Designing a minibinder for a Streptomyces immunity protein

The binder covers a surface of β-strands, adjoining loops and a short helical stretch on its target, immunity protein 50 of a polymorphic toxin system from Streptomyces fumanus. This surface offers an exposed strand edge, aromatic side chains and several charged groups.

Target sequence: MSVSDWTHILRHGGLTDLYEDPPAPDLCQIFYAHIDERGDSVTLGFSTNSLPTTVPLEWQEQEYNTVEFFLTFSEIADLQVTDWGPSCAQQIDVARGDDERFDVRLGSTQRGISFTSPSVELTRRRAYLAAHTE

Starting binder, 86 residues: GLSFDNKDFSISISHKGGDTYVLVQKKDDDKVKGAYFKISENGDITPQSSDNLNDFFPFPFDDFDFDDLFKDDFYRDIFKRIFFNQ

Backbone model:
Amino acid sequence: MSVSDWTHILRHGGLTDLYEDPPAPDLCQIFYAHIDERGDSVTLGFSTNSLPTTVPLEWQEQEYNTVEFFLTFSEIADLQVTDWGPSCAQQIDVARGDDERFDVRLGSTQRGISFTSPSVELTRRRAYLAAHTE
Amino acid sequence: GLSFDNKDFSISISHKGGDTYVLVQKKDDDKVKGAYFKISENGDITPQSSDNLNDFFPFPFDDFDFDDLFKDDFYRDIFKRIFFNQ
């Protein structure tokens, strides 16, 4: 996976509302996937311990160490879901395609979720205090 | 692999603490019904109550009635195709 493609997709999705430079892939953990067949959309949820550089007003009085952000891909095509499991959640590969579509893969070619989409949007953000292993 | 056509259902998957939480919802005669279950690290499948739903599915979802995961062929078919297609 290209870090520049990752950063591009996060910027395109609007994560710059929180971060001047979006967190690197290895600082983000994918924990959530929602497939909405009616809307032809997939929403992916990520968590990170990286603190935002642009703090929303609603978070300024809140104690937190974890940020979750949710990216919704719309008008998806070529959706494949195969043998999804916990190990698949630690592998994400995003790339810019030749036809102005993003190629998204979670897991491997044999296990996980894959699809293409022309669009991505930050649809939800959360901050909270979680217990962490030292 | 399993491909999804435009069908009247949604699948939500959340991975936390080594466990996988799955919510499948479908539209049935203007009602939304769903099955909610956990898949442990060792592969055990346990139906879940709504008590911890918001802990693992923070994105809003449709209000729904619970179905029995093991009595409805739809959920068993989806489950086998997505999680046990080996």
């Amino acid at each position: 996976m290209s870090v520049s493609d990752w950063t591009h997709i996060l910027r395109h999705g609007g994560l710059t509302d929180l971060y001047e430079d979006p967190p690197a892939p290895d600082l983000c953990q994918i924990f959530y996937a929602h497939i909405d067949e009616r809307g032809d959309s997939v929403t992916l949820g990520f968590s990170t311990n990286s603190l935002p550089t642009t703090v929303p007003l609603e978070w300024q009085e809140q104690e937190y160490n974890t940020v979750e952000f949710f990216l919704t891909f719309s008008e998806i095509a070529d959706l494949q879901v195969t043998d999804w499991g916990p190990s698949c959640a630690q592998q994400i590969d995003v790339a810019r395609g030749d036809d102005e579509r993003f190629d998204v893969r979670l897991g491997s070619t044999q296990r996980g979720i894959s699809f293409t989409s022309p669009s991505v949007e930050l649809t939800r953000r959360r901050a909270y205090l979680a217990a962490h292993t030292e | 692999g399993l491909s999804f056509d435009n069908k009247d259902f949604s699948i939500s998957i959340s991975h936390k603490g080594g466990d996988t939480y799955v919510l499948v919802q479908k539209k049935d005669d203007d009602k939304v019904k769903g099955a909610y279950f956990k898949i442990s690290e060792n592969g055990d499948i346990t139906p879940q109550s709504s008590d911890n739903l918001n802990d693992f599915f923070p994105f809003p979802f449709d209000d729904f009635d619970f179905d029995d995961l093991f009595k409805d062929d739809f959920y068993r078919d989806i489950f086998k195709r997505i999680f046990f297609n080996q």

The binder's first strand and the loop before it pair with the target's backbone from Phe31 to Glu37. All structures and binding outcomes here are computed, and none has been checked by experiment. Each trial is compared with the current lead, initially the starting binder.

Trial 1. Is the I13F, G18A variant predicted to be a better binder, a worse binder or equivalent?

Result: Equivalent. In the first strand, Phe13 keeps isoleucine's backbone bond to target Ala33 and its contact with Trp84, and adds packing against Ala33. Binder Ala18 only grazes target Pro86, while binder Lys16 loses its contacts. Gains and losses may cancel, and the pair is set aside.

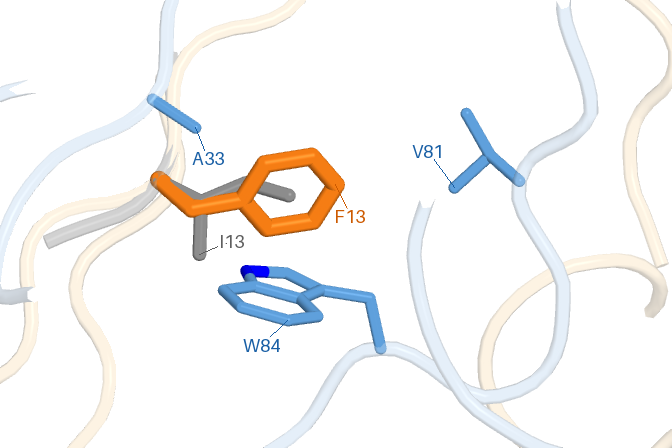
I13F near target Ala33, Val81 and Trp84, with the old side chain gray, the new one orange and target residues blue. Here and below, any dashes link polar atoms that lie close in one sampled model; the text counts only contacts that most of the models share.

Trial 2. What is the predicted binding consequence of F9H with K16E?

Result: Unaltered binding. Binder loop residue 9 keeps its backbone bond to target Glu37 but stops packing there. Binder Glu16 gives up lysine's contact with target Phe31 and salt bridge to Glu68, suggesting that these are dispensable. Neither substitution is kept.

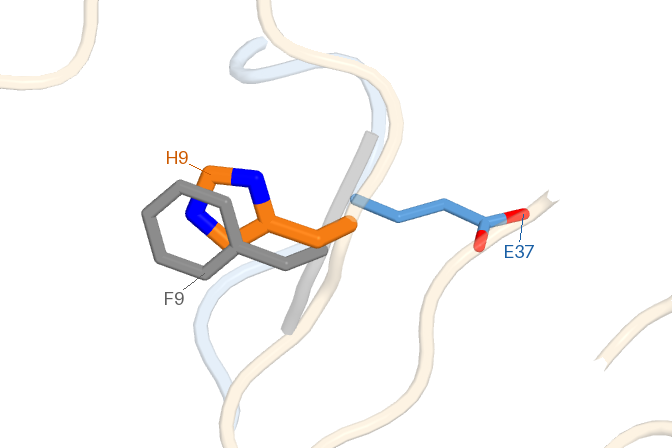
F9H beside target Glu37.

Trial 3. Does the I13Y variant lose predicted affinity?

Result: No, predicted affinity is preserved. Like isoleucine, tyrosine bonds to the backbone of target Ala33 and rests against Trp84. A ring seems to offer no advantage here, and the current lead stands.

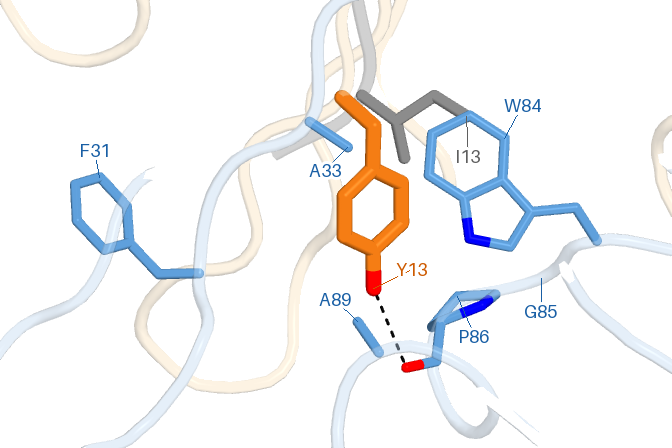
I13Y among target Phe31, Ala33, Trp84 and Pro86.

Trial 4. In predicted binding, is I39K an improvement or a regression over the current lead?

Result: An improvement. Neither side chain at this third-strand position steadily touches the target, and binder Lys16 loses its contacts, so the contacts do not explain the gain. I39K is carried forward.

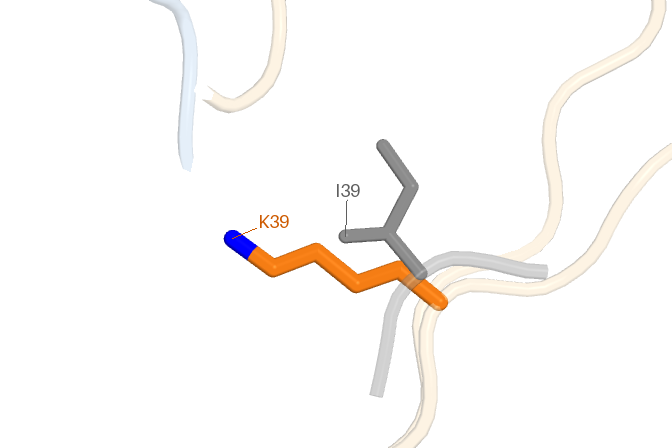
I39K, with no target residue close enough to be drawn.

Trial 5. Is N6Q expected to favour or disfavour binding?

Result: It does neither. Binder loop residue Asn6 only brushes target Arg38, and glutamine finds no steady partner. Binder Phe4 loses contact with target Ile35 and Leu79 at no apparent cost. The binder keeps Asn6.

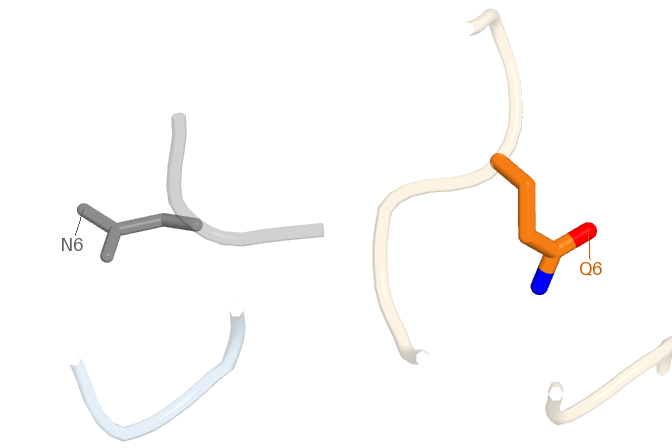
N6Q, with the old binder laid onto the new pose and no target residue near enough to draw.

Trial 6. Does S10K give a better, worse or equivalent predicted binder?

Result: Equivalent. In the first strand, serine lies against target Asp36, and the longer lysine also reaches His34. Binder Leu2 loses its backbone bond to target Val81, possibly offsetting the added contact. S10K is not kept.

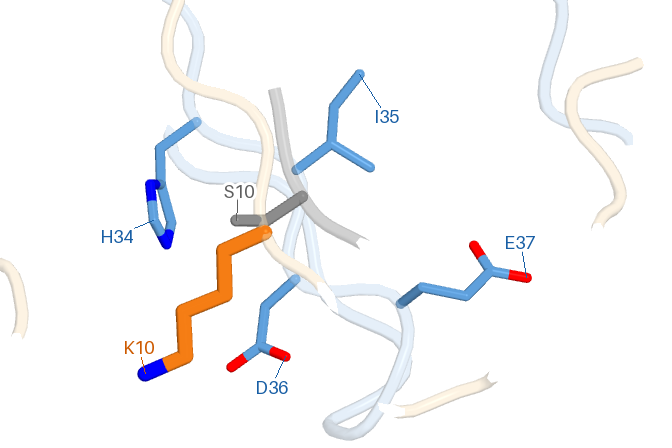
S10K beside target His34, Ile35, Asp36 and Glu37.

Trial 7. What does I11F do to predicted binding?

Result: Reduced binding. This first-strand position keeps its backbone bond to target Ile35, and the ring adds packing against Ile35 and Val81. Added contact does not explain a loss, though the ring may be too bulky for the space. The binder retains Ile11.

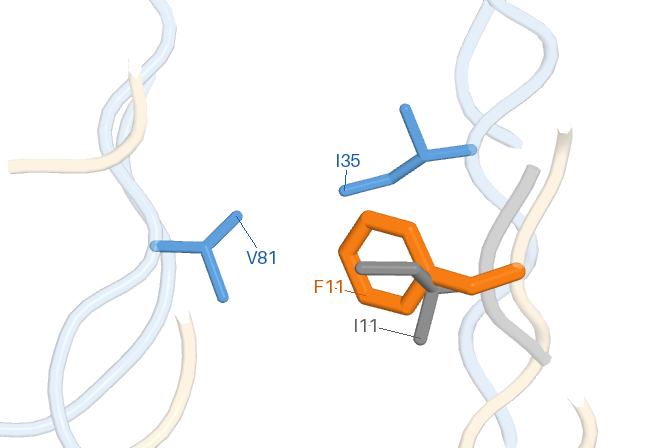
I11F near target Ile35 and Val81.

Trial 8. Does the S3D, S10R variant lose predicted affinity?

Result: No, it is preserved. Binder Arg10 forms salt bridges with target Asp36 and Glu37. However, binder Asp3 loses serine's faint contact with target Leu79 and Gln80, and its neighbour Leu2 loses the backbone bond to target Val81. Despite the matched charges there is no net gain, and the pair is dropped.

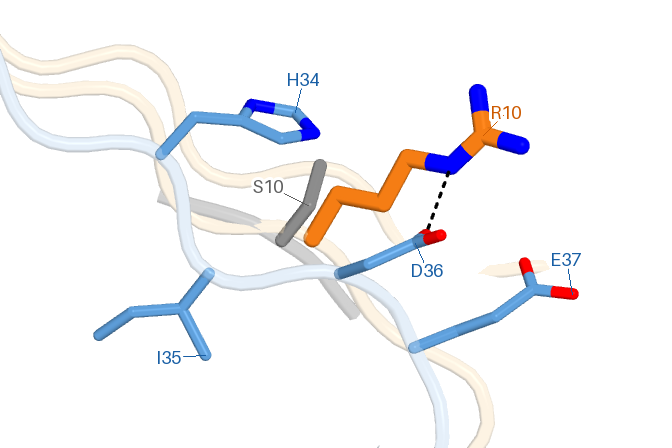
S10R alongside target His34, Ile35, Asp36 and Glu37.

Trial 9. In modelled binding, is S14V an improvement or a regression?

Result: An improvement. Serine only skims target Phe31 and Tyr32, whereas valine settles against Tyr32. Its branched, nonpolar side chain probably suits both that ring and the binder's own strand. Binder His15 also gains contact with target Ala89. S14V joins the current lead.

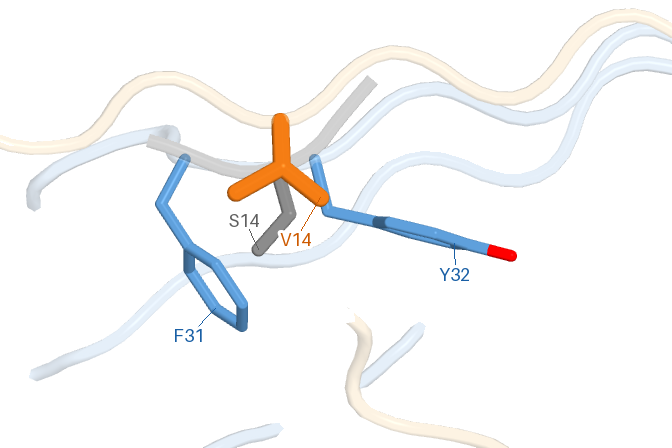
S14V next to target Phe31 and Tyr32.

Trial 10. Does N85G favour or disfavour predicted binding?

Result: It does neither. Near the binder's C-terminus, asparagine leans on target Thr82, which glycine hardly reaches. That contact appears to matter little, and the current lead is unchanged.

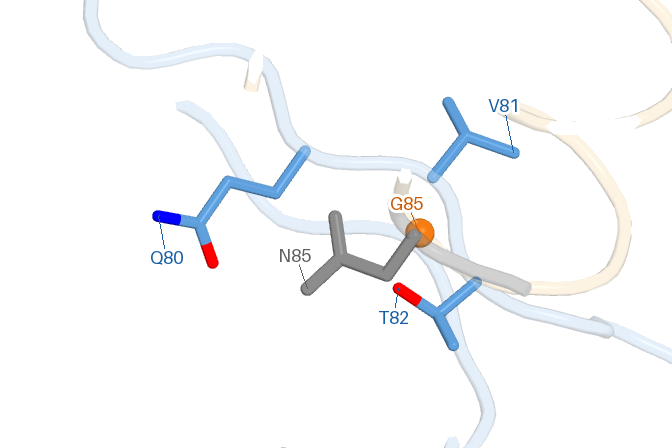
N85G near target Gln80, Val81 and Thr82.

Trial 11. Is the F9L variant computed to be a better binder, a worse binder or equivalent?

Result: Equivalent. Leucine loses the ring's packing against target Glu37 but keeps the backbone pairing and adds a hydrogen bond from its backbone to that residue. The exchange seems even, and the current lead stands.

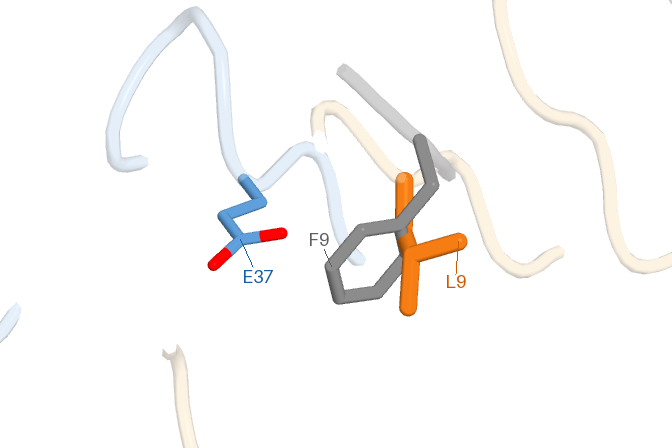
F9L beside target Glu37.

Trial 12. What is the predicted binding consequence of H15N with T20S?

Result: Enhanced binding. Binder His15 lies against target Trp84, Gly85, Pro86 and Ala89. Asparagine trades this for a hydrogen bond to the Pro86 backbone while staying paired with target Phe31. On the binder's second strand, where threonine made only glancing contact, Ser20 hydrogen-bonds to target Trp84 and touches Pro86. Small polar groups seem to fit this patch, although neither substitution can be credited alone. Both are carried forward.

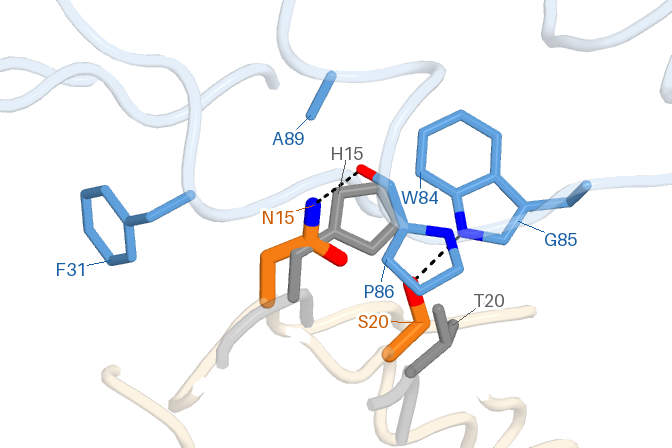
H15N and T20S around target Phe31, Trp84, Gly85, Pro86 and Ala89.

Trial 13. Does the F9L, S10I variant lose predicted affinity?

Result: No, it gains predicted affinity. Binder Phe9 has only marginal contacts in the current lead, whereas Leu9 bonds through its backbone to target Glu37. Binder Ile10 loses serine's packing against target Asp36 and Glu37, while binder Phe4 gains contact with both and with target Ile76. Because F9L alone was neutral earlier, the gain may reflect isoleucine's preference for strands, the combination or the changed background. Both enter the current lead.

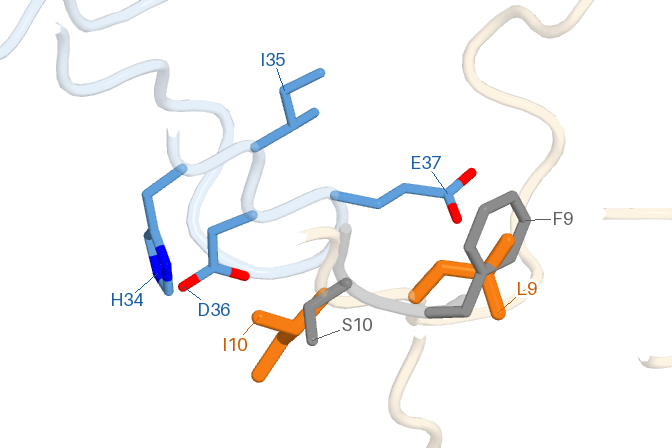
F9L and S10I along target His34, Ile35, Asp36 and Glu37.

Trial 14. In predicted binding, is K39M with P58A an improvement or a regression?

Result: A regression. By now binder Lys39 forms a salt bridge with target Asp83 and a hydrogen bond to the Trp84 backbone. Uncharged methionine makes neither, resting on target Pro86 instead. Binder loop residue Pro58 nestles against target Phe31, Tyr32 and Phe70 and bonds through its backbone to Arg126, whereas alanine merely grazes target Arg124. Either loss could be responsible, and both substitutions are rejected.

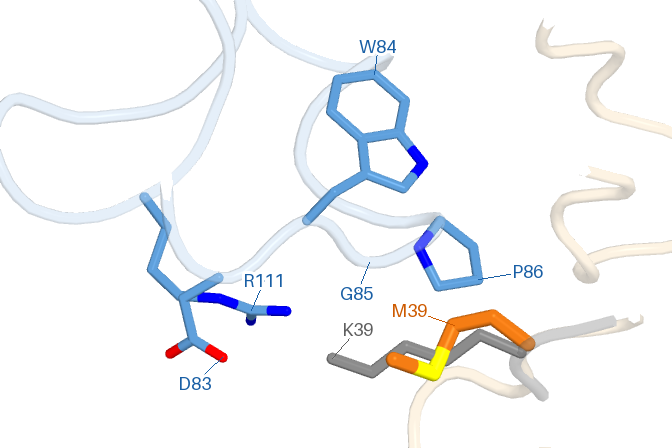
K39M near target Asp83, Trp84, Gly85, Pro86 and Arg111.

Trial 15. Is F4R with F83K expected to favour or disfavour binding?

Result: It disfavours predicted binding. Binder Arg4 gains a salt bridge to target Glu37 but gives up phenylalanine's packing, including that against target Ile35, Ile76 and Leu79. Binder residues 5 to 7 also lose their backbone bonds to target Glu37. Position 83, in the binder's helix, scarcely meets the target either way. The disturbed loop is the likelier cause, though it is not isolated. Neither substitution is kept.

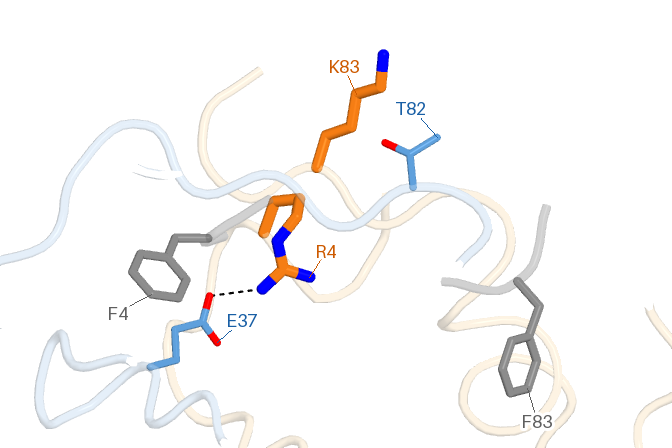
F4R and F83K with target Glu37 and Thr82, the old binder laid onto the new pose.

Trial 16. Does S20E give a better, worse or equivalent predicted binder?

Result: A worse binder. Glutamate still hydrogen-bonds to target Trp84 but lies against it instead of Pro86, and binder Lys39 loses its salt bridge to target Asp83. The longer, acidic side chain may compete for that lysine. The binder keeps Ser20.

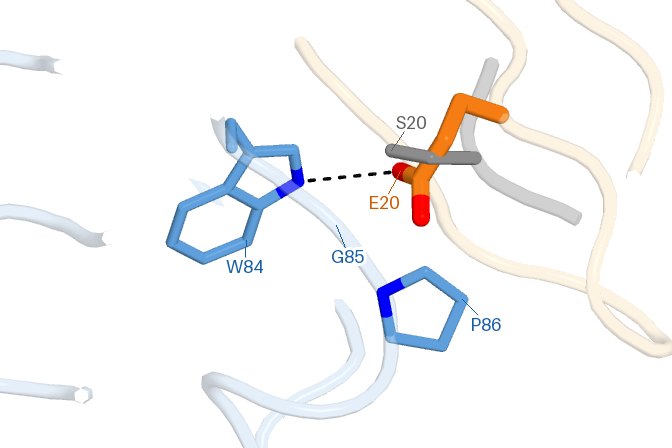
S20E beside target Trp84, Gly85 and Pro86.

The best design comes from trial 13. It carries F9L, S10I, S14V, H15N, T20S and I39K, and is predicted to bind far better than the start, with a confidently modelled interface.

Final sequence: GLSFDNKDLIISIVNKGGDSYVLVQKKDDDKVKGAYFKKSENGDITPQSSDNLNDFFPFPFDDFDFDDLFKDDFYRDIFKRIFFNQ

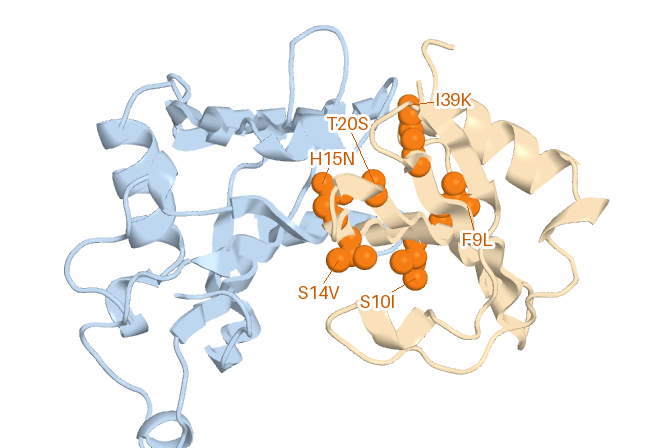
The final complex, with the target pale blue, the binder pale orange and side chains that differ from the start as orange spheres.

The predictions favour a binder whose positions 9, 11, 13 and 15 pair with the backbone of target Glu37, Ile35, Ala33 and Phe31, while binder Ile82 and Phe84 pair with the target's backbone around Asp83. Aliphatic side chains suit the first strand and its approach: Leu9 together with Ile10, then Ile11, Ile13 and Val14. Around target Asp83 to Pro86, the preference is for the binder's small polar pair Asn15 and Ser20, plus lysine at 39. Binder Phe4 and Pro58 cover nonpolar patches and appear worth keeping, although each was replaced only alongside another substitution.

The predictions disfavour phenylalanine at binder position 11, glutamate at 20, and the pairs K39M with P58A and F4R with F83K. They show no net reward for a ring at 13 or a positive charge at 10, so added contact alone is a poor guide to what this target prefers.